# Mutating a nanobody against a bacterial DUF503 domain-containing protein

The target was a bacterial DUF503 domain-containing protein.

Target sequence: MKCCLGLLTVELHFGESRSLKDRRRIMNSVKERIRQRFNVSVAEADFGDVWQRGGLIISGAAVTPAAVEQCFRSLLSFLEEDPRILVISPQIRYYE

Starting nanobody, numbered sequentially along the chain: EVQLVESGGGLVQAGGSLRLSCVASGIISSRKQMAWYRQPPGNERDWVATINSVIAFYADSVKGRFTVSRDNAKNTLYLQMNSLEPEDTATYYCWDLKYFIWGQGTLVTVSS

Here is the predicted structure of the unmutated complex.
């Protein structure tokens, strides 16, 4: 049986966020919207005290690396449409 | 397929300036987010600057010295690099989030 696990990591910049509360609210919204639209696991990466930055760790499974890539490209396009965030340094790793 | 081609790299003395170009296939205005990254010799690729349709964002190490811009008429993304330091030596890459692609890179060497 063919299978592939993918790991997508991204850094997010929150543009004009003025507070940690604002950043938290936006990050929680982004995580939930991803879970609603995509069959993936989402965790928040630690970025310390930087108010305008955060990170996401996303995993997904499919039958091939190409299918994982297509899922992650769709997810990245979805994030690009969100005016509250800027996607920085996306990286994909594949495990077969 | 979609392509990105970087140019403008070279050897420059510390304190000098260079302007990098990235020519994109297709209409650059349809690309919502584009970015510059760099890979210093023997190191990982680092984020430099990102531009979207509204504003530009910069890594702390280049803020105030580098400026990202684009020219829709020429389908070109630019990186103006001023006050260059030896630590800026790297291969510079153009990145397109929409198509998830990299350019081939252009080497910048800053001598002391």

All structures and changes in binding described here were computed, and none was checked by experiment.

1. L97F/F100G weakened the modelled interaction relative to the starting nanobody, the initial working design. In the binder's CDR3, Leu97 had rested against target Leu76, Glu80 and Val87, and Phe100 against Arg73, Leu76, Pro90 and Ile92. The mutant could not be placed reliably, so its contacts were unknown. Glycine removed a broad nonpolar surface while phenylalanine added bulk nearby, and either could have spoiled the fit.

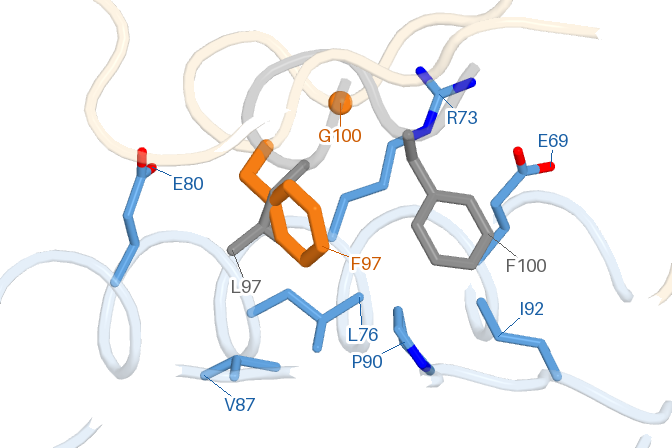
L97F/F100G near target Arg73, Leu76, Glu80 and Pro90, with old side chains in gray, new ones in orange and target residues in blue. In every panel, a dashed line is a polar contact in that particular model; the discussion ignores those that don't recur across predictions.

2. With L97E/F100D, the predicted interaction was weaker, and no dependable binding arrangement emerged. Two acids replaced the CDR3 side chains that had shared target Leu76. Burying a carboxylate costs favorable contact with water, and Glu97 might also have been repelled by target Glu80.

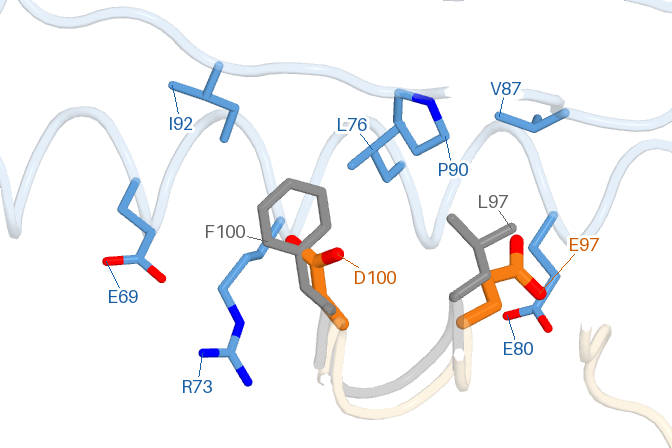
L97E/F100D laid onto the earlier design's pose, near target Arg73, Leu76 and Glu80.

3. K32N/Q33W, in CDR1, gave a weaker modelled interaction. Binder Lys32 had formed a salt bridge with target Glu81, and both original residues had hydrogen-bonded to Glu80 through their backbones. Gln33 had also touched Leu86 and bonded to the backbone of Val87. The mutant's position was uncertain, but tryptophan may have been too large for this spot beside the target's strand.

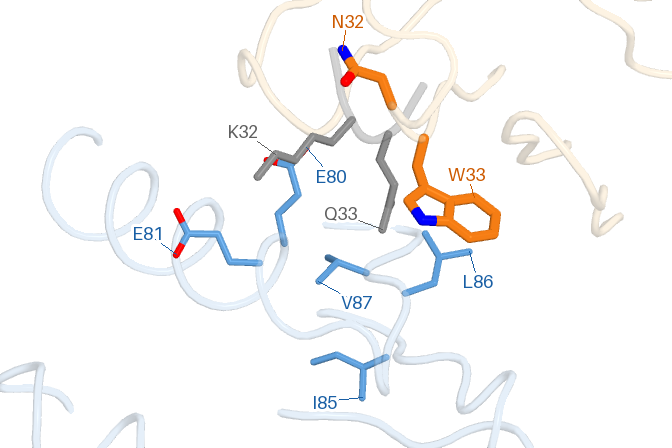
K32N/Q33W beside target Glu80, Glu81, Leu86 and Val87.

4. N52D/F100R lowered the predicted strength of the interaction. Binder Asn52, in CDR2, had lain against target Leu86, which offers an acid nothing to pair with. Arginine at 100 would have brought a positive charge toward target Arg73, where a neutral ring had been. Both were plausible costs, although no trustworthy model of the complex was available to separate them.

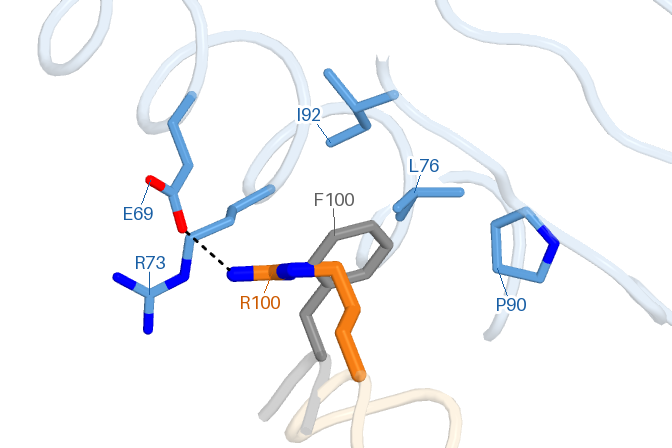
F100R near target Glu69, Arg73, Leu76, Pro90 and Ile92.

5. The modelled interaction got weaker with Q33Y/F57W, and the binder's placement was unresolved. Tyrosine replaced the glutamine that had bonded to the backbone of target Val87. Tryptophan enlarged the CDR2 ring that had covered His13, Gly15 and Leu86. Since both original residues touched Leu86, the larger pair may have crowded it.

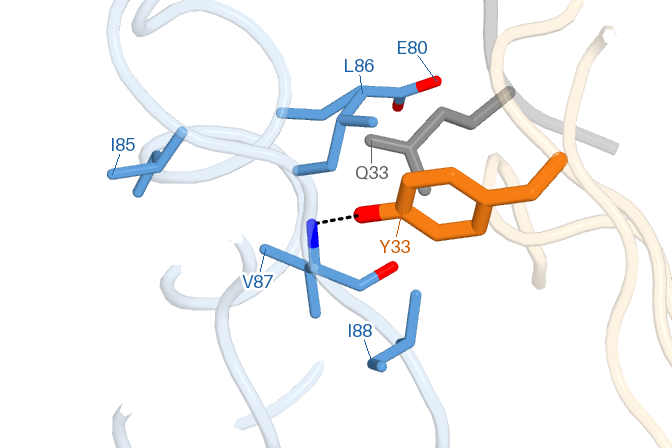
Q33Y beside target Glu80, Leu86, Val87 and Ile88.

6. N52Y/I55L strengthened the modelled interaction and became the working design. Binder Tyr52 lay against target Leu86, as asparagine had, and its ring probably suited the leucine better. Neither residue at 55 made a consistent contact. The whole binder also shifted: framework Tyr37 gained a hydrogen bond to the backbone of target Pro90, and framework Glu44 formed a salt bridge with Arg93, while Lys32 lost its hold on Glu80 and Glu81. The gain could therefore have come from the new position as much as from either side chain.

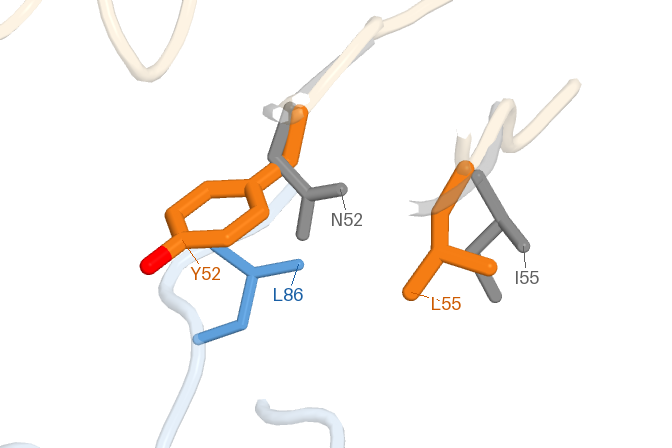
N52Y/I55L near target Leu86, with the old binder laid onto the new pose.

7. F57L/F100H made the predicted interaction much weaker. In the shifted working design, binder Phe57 had covered target His13, Leu86 and Ile88, while Phe100 had met Glu69, Arg73, Leu76 and Ile92. Leucine lacks a flat aromatic face, and histidine is smaller and more polar than phenylalanine. The mutant had no reliable placement, perhaps because two separate nonpolar contacts were disturbed at once.

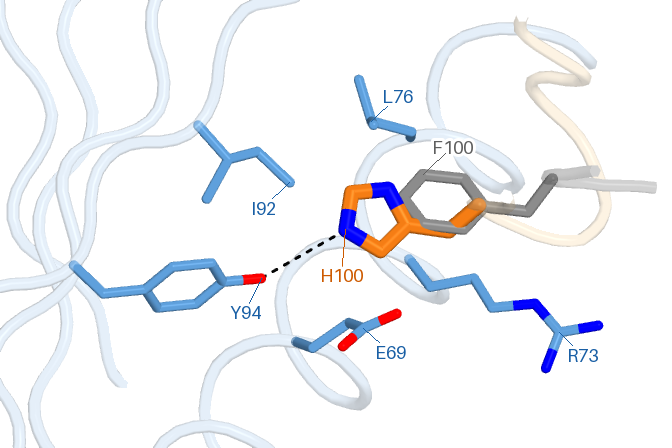
F100H near target Glu69, Arg73, Leu76 and Ile92.

8. For V54D/L97Q, the modelled interaction was far weaker, with no credible arrangement of the complex. Binder Val54 had made no lasting target contact, whereas Leu97 had touched Leu76, Glu80 and Val87. It would be tempting to blame the polar glutamine, but a new charge in CDR2 could also have altered that loop or its approach to the target. This pair could not distinguish the two explanations.

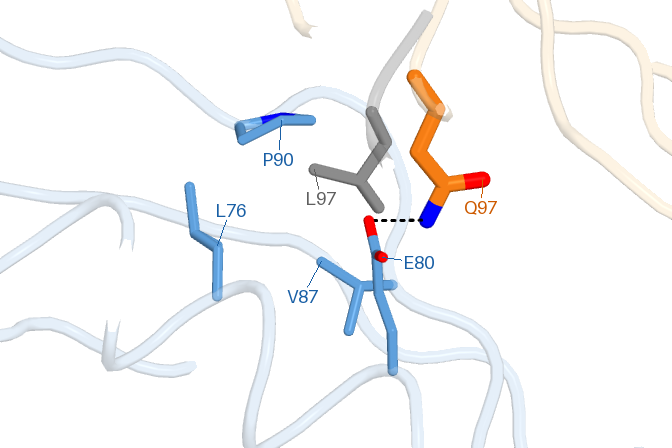
L97Q among target Leu76, Glu80, Val87 and Pro90.

9. F57Q/L97D sharply weakened the modelled interaction and left the binding geometry undetermined. Glutamine removed the binder's ring from target His13, Leu86 and Ile88. Aspartate at 97, like the earlier glutamate, would have put a negative charge near target Glu80. Lost packing and charge repulsion may both have contributed.

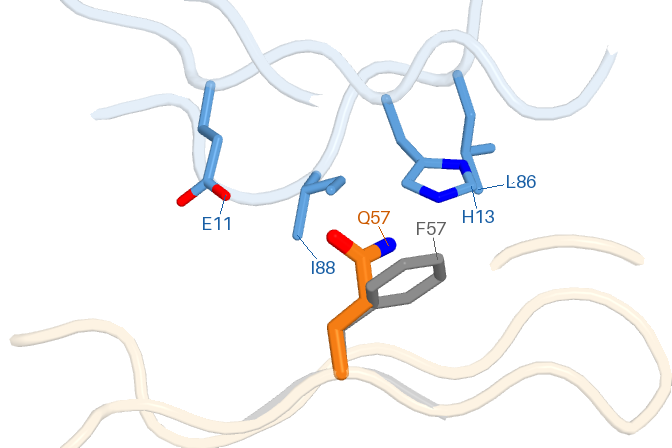
F57Q laid onto the earlier design's pose, near target Glu11, His13, Leu86 and Ile88.

10. K32N/Q33V gave a stronger predicted interaction and was carried forward. Binder Lys32 had already lost its contacts, and Asn32 made no stable ones. Val33 gave up glutamine's hydrogen bond to the backbone of target Val87 and only grazed Glu80, Leu86 and Val87. Elsewhere, binder Lys63 no longer sat close to the like-charged target Arg53, which may have helped. Because K32N had also accompanied Q33W, the contrast suggested that valine fitted better than tryptophan, though the background had changed too.

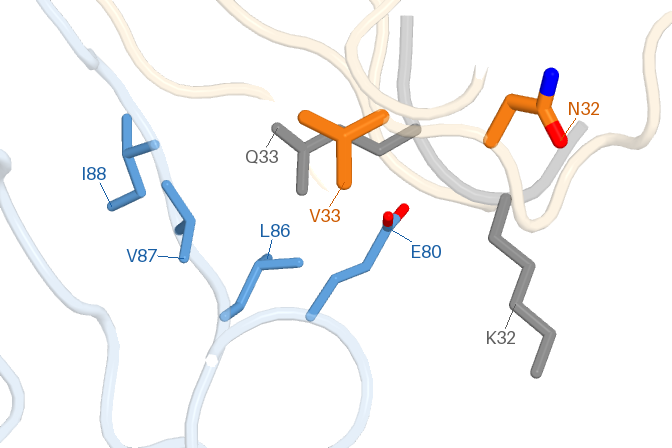
K32N/Q33V beside target Glu80, Leu86, Val87 and Ile88.

11. The computed interaction became much weaker with L55G/F57Y. Binder Leu55 had by now been brushing target His13 and Leu86, and Phe57 had lain against His13, Arg53, Leu86 and Ile88. Glycine removed a side chain and may have loosened CDR2, while tyrosine added a hydroxyl that needed room and a partner. The mutant's placement was too uncertain to show which mattered.

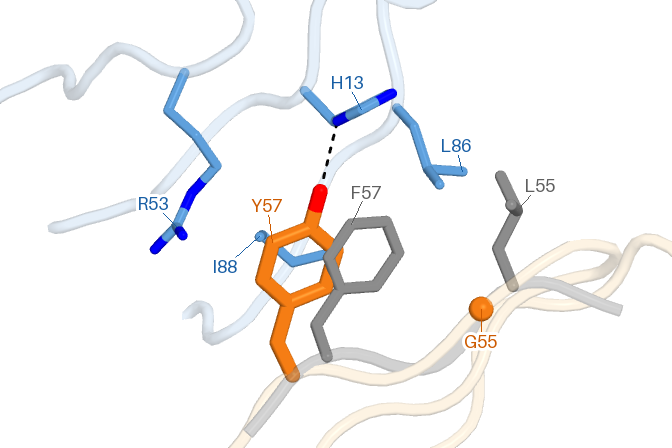
L55G/F57Y near target His13, Arg53, Leu86 and Ile88.

12. F57Q/L97A produced a large drop in the modelled interaction, and the binder found no well-defined position. Alanine was probably too short to reach across target Leu76, Glu80 and Val87 as leucine had. This time no acid accompanied Gln57, so charge repulsion was not needed for such a pair to fare badly. Reduced packing at both sites was a reasonable explanation.

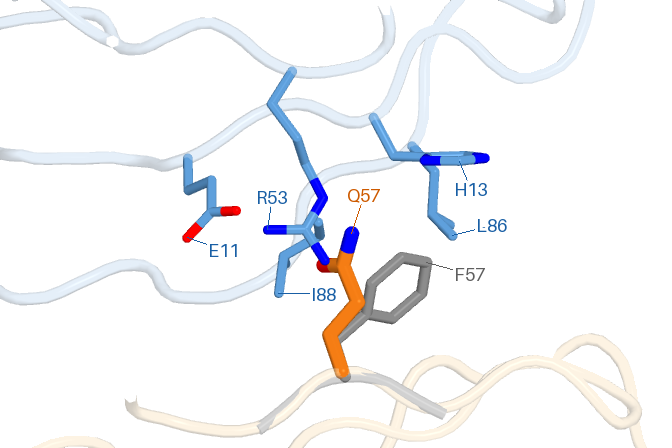
F57Q laid onto the earlier design's pose, near target His13, Arg53, Leu86 and Ile88.

13. With F57I/K98L, the predicted interaction was far weaker and the complex could not be modelled with confidence. Isoleucine kept binder position 57 nonpolar, but its branched shape may have covered target His13, Leu86 and Ile88 less well than a ring. Binder Lys98 had only skimmed target Glu80, although removing its charge could still have cost some attraction.

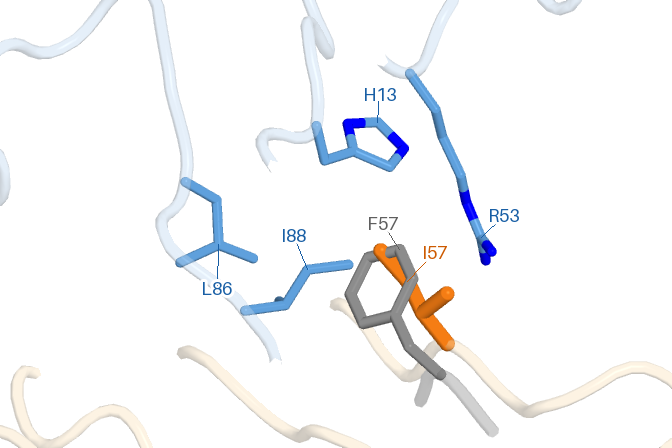
F57I near target His13, Arg53, Leu86 and Ile88.

14. L97Q/Y99R made the modelled interaction stronger and became the working design. Binder Gln97 gave up leucine's contact with target Leu76, but hydrogen-bonded to Glu80 and the backbone of Val87 and lay against Glu80 and Pro90. A neutral amide can satisfy such polar groups without repelling the acid. Arg99, like tyrosine before it, made only slight contact with target Arg73.

In the framework, Trp47 gained packing and a backbone hydrogen bond with target Gln91, while Arg45 lost its bond to that residue. Binder Thr50 also lost its bond to the Ile88 backbone, and Phe100 its contact with Glu69. L97Q had fared badly alongside V54D, so its effect appeared to depend on the other mutations present, or to have been masked by them.

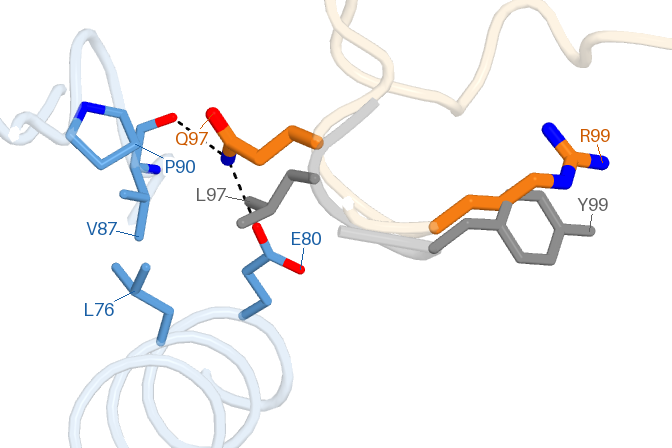
L97Q/Y99R with target Leu76, Glu80, Val87 and Pro90.

15. V33A/F57Y weakened the predicted interaction. Alanine lost the light contacts that binder Val33 had made with target Leu86 and Val87. Tyr57 kept phenylalanine's contacts with His13, Leu86 and Ile88 and added Arg53, so reaching another residue did not ensure a gain. The smaller side chain at 33, the added hydroxyl or both may have been responsible.

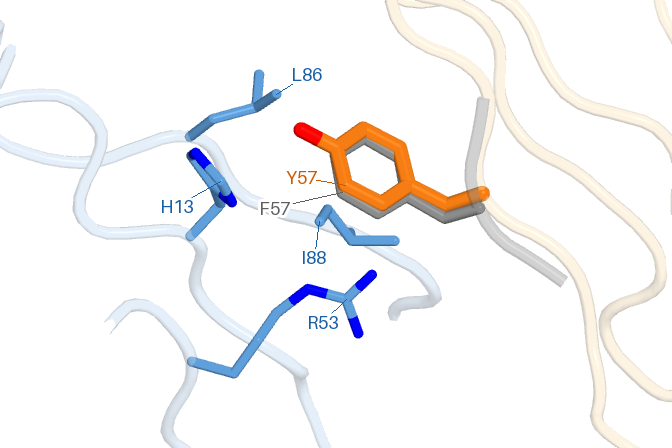
F57Y against target His13, Arg53, Leu86 and Ile88.

16. The modelled interaction was weaker for Y52H/L55I. Binder His52 still met target Leu86, but with a smaller, more polar ring. Returning to isoleucine at 55 removed the faint contacts with His13 and Leu86, and binder Trp47 lost its backbone hydrogen bond to Gln91. Poorer coverage around Leu86 may have unsettled the more distant framework contact.

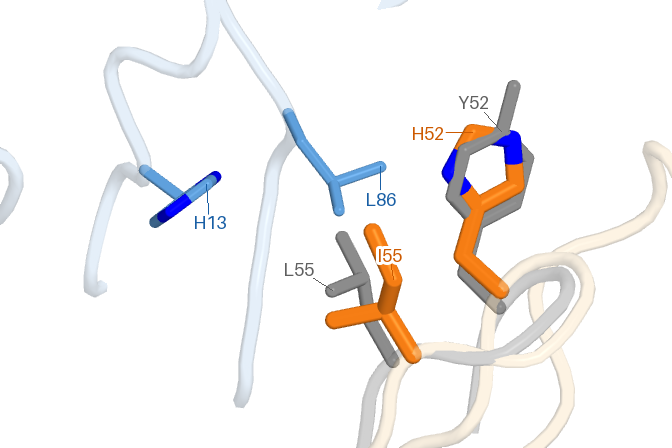
Y52H/L55I near target His13 and Leu86.

17. Q97H/F100W led to a weaker computed interaction. Binder His97 retained the hydrogen bond to target Glu80 and the packing against Glu80 and Pro90, but not the bond to the Val87 backbone. Trp100 touched Leu76 as well as Arg73, and binder Thr50 regained its bond to the Ile88 backbone. These gains did not yield a net benefit, possibly because a rigid histidine could not bridge two partners as glutamine had.

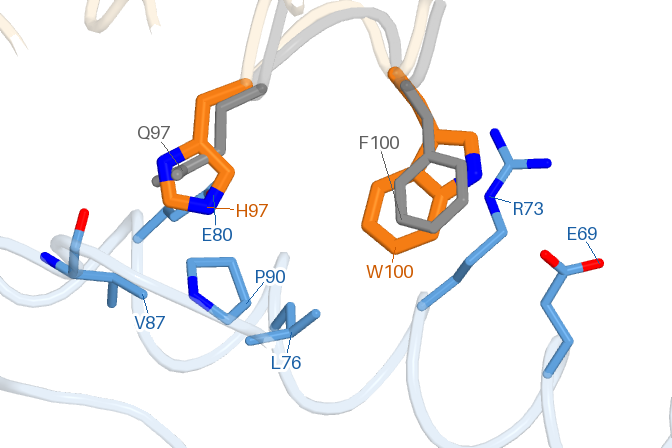
Q97H/F100W among target Arg73, Leu76, Glu80, Val87 and Pro90.

18. V33L/Y52R greatly weakened the modelled interaction. Binder Arg52 stayed against target Leu86 and formed a salt bridge with Glu80, while Leu33 lightly touched Leu86, Val87 and Ile88. Binder Arg45 regained its bond to Gln91 and Phe100 its contact with Glu69. However, Gln97 lost both the Val87 backbone bond and its Pro90 contact, and Trp47 no longer packed against Gln91. The longer side chains may have displaced interactions worth more than the new salt bridge.

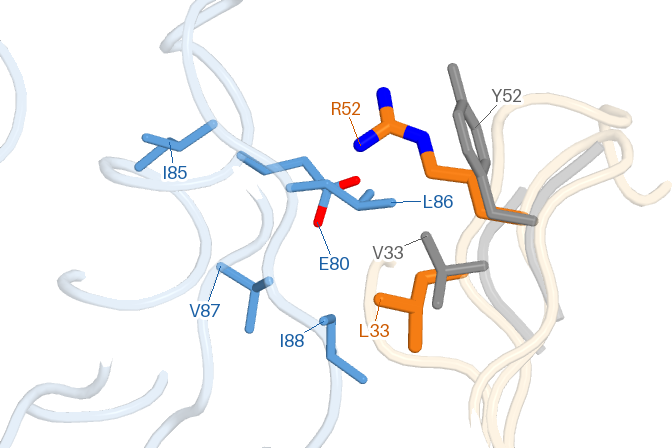
V33L/Y52R beside target Glu80, Leu86, Val87 and Ile88.

19. L55N/F57L left the predicted interaction much weaker, without a dependable position for the binder. Asparagine put a polar group where binder Leu55 had grazed target His13 and Leu86, and leucine removed the ring that had covered those residues and Ile88. Together they probably thinned the nonpolar surface that CDR2 presented to this patch.

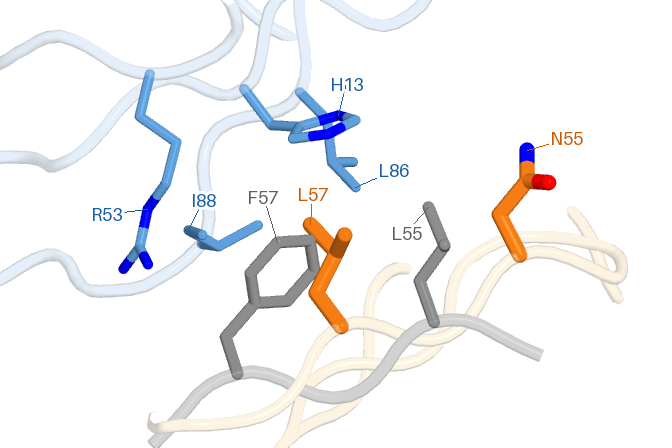
L55N/F57L near target His13, Arg53, Leu86 and Ile88.

The best design overall was mutant 14, which carried K32N/Q33V/N52Y/I55L/L97Q/Y99R. Its predicted interaction was far stronger than that of the starting nanobody, and its modelled interface was of moderate confidence.

Final sequence: EVQLVESGGGLVQAGGSLRLSCVASGIISSRNVMAWYRQPPGNERDWVATIYSVLAFYADSVKGRFTVSRDNAKNTLYLQMNSLEPEDTATYYCWDQKRFIWGQGTLVTVSS

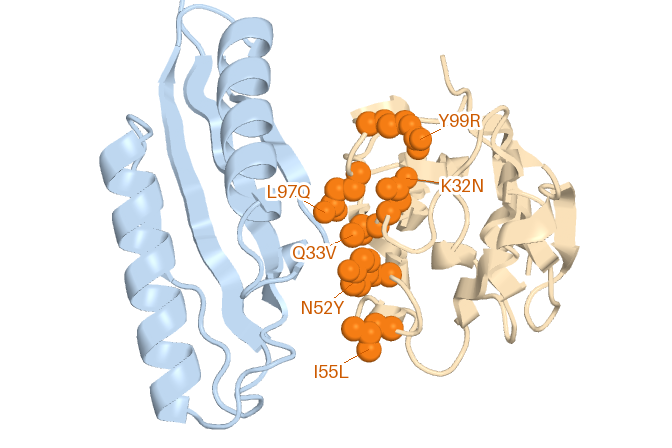
The whole final complex, with the target in pale blue, the binder in pale orange and side chains that differ from the start as orange spheres.

The predictions favored aromatic coverage of the target's strand surface, with binder Tyr52 on Leu86 and Phe57 across His13, Leu86 and Ile88. They also favored keeping Phe100 against the helix residue Arg73. Every mutant that replaced either phenylalanine scored a weaker predicted interaction, although each carried a second mutation. At binder position 97, the preferred design had a neutral glutamine linking target Glu80 to the Val87 backbone, with a compact valine at 33 and leucine at 55 touching the patch lightly. Asn32 and Arg99 were retained without evidence of an individual benefit.

Unmutated binder residues completed the modelled interface. Thr50 and Trp47 covered target Ile88, Trp47 also engaged Ser89 and Gln91, Trp95 and Tyr37 met Pro90, and Glu44 and Asp46 lay at Arg93, with Asp46 forming the salt bridge. The predictions argued against acids at 97, bulky residues at 33, charged residues at 52 or 100, and new contacts gained at the expense of the hydrogen bond from Gln97 to the target's strand.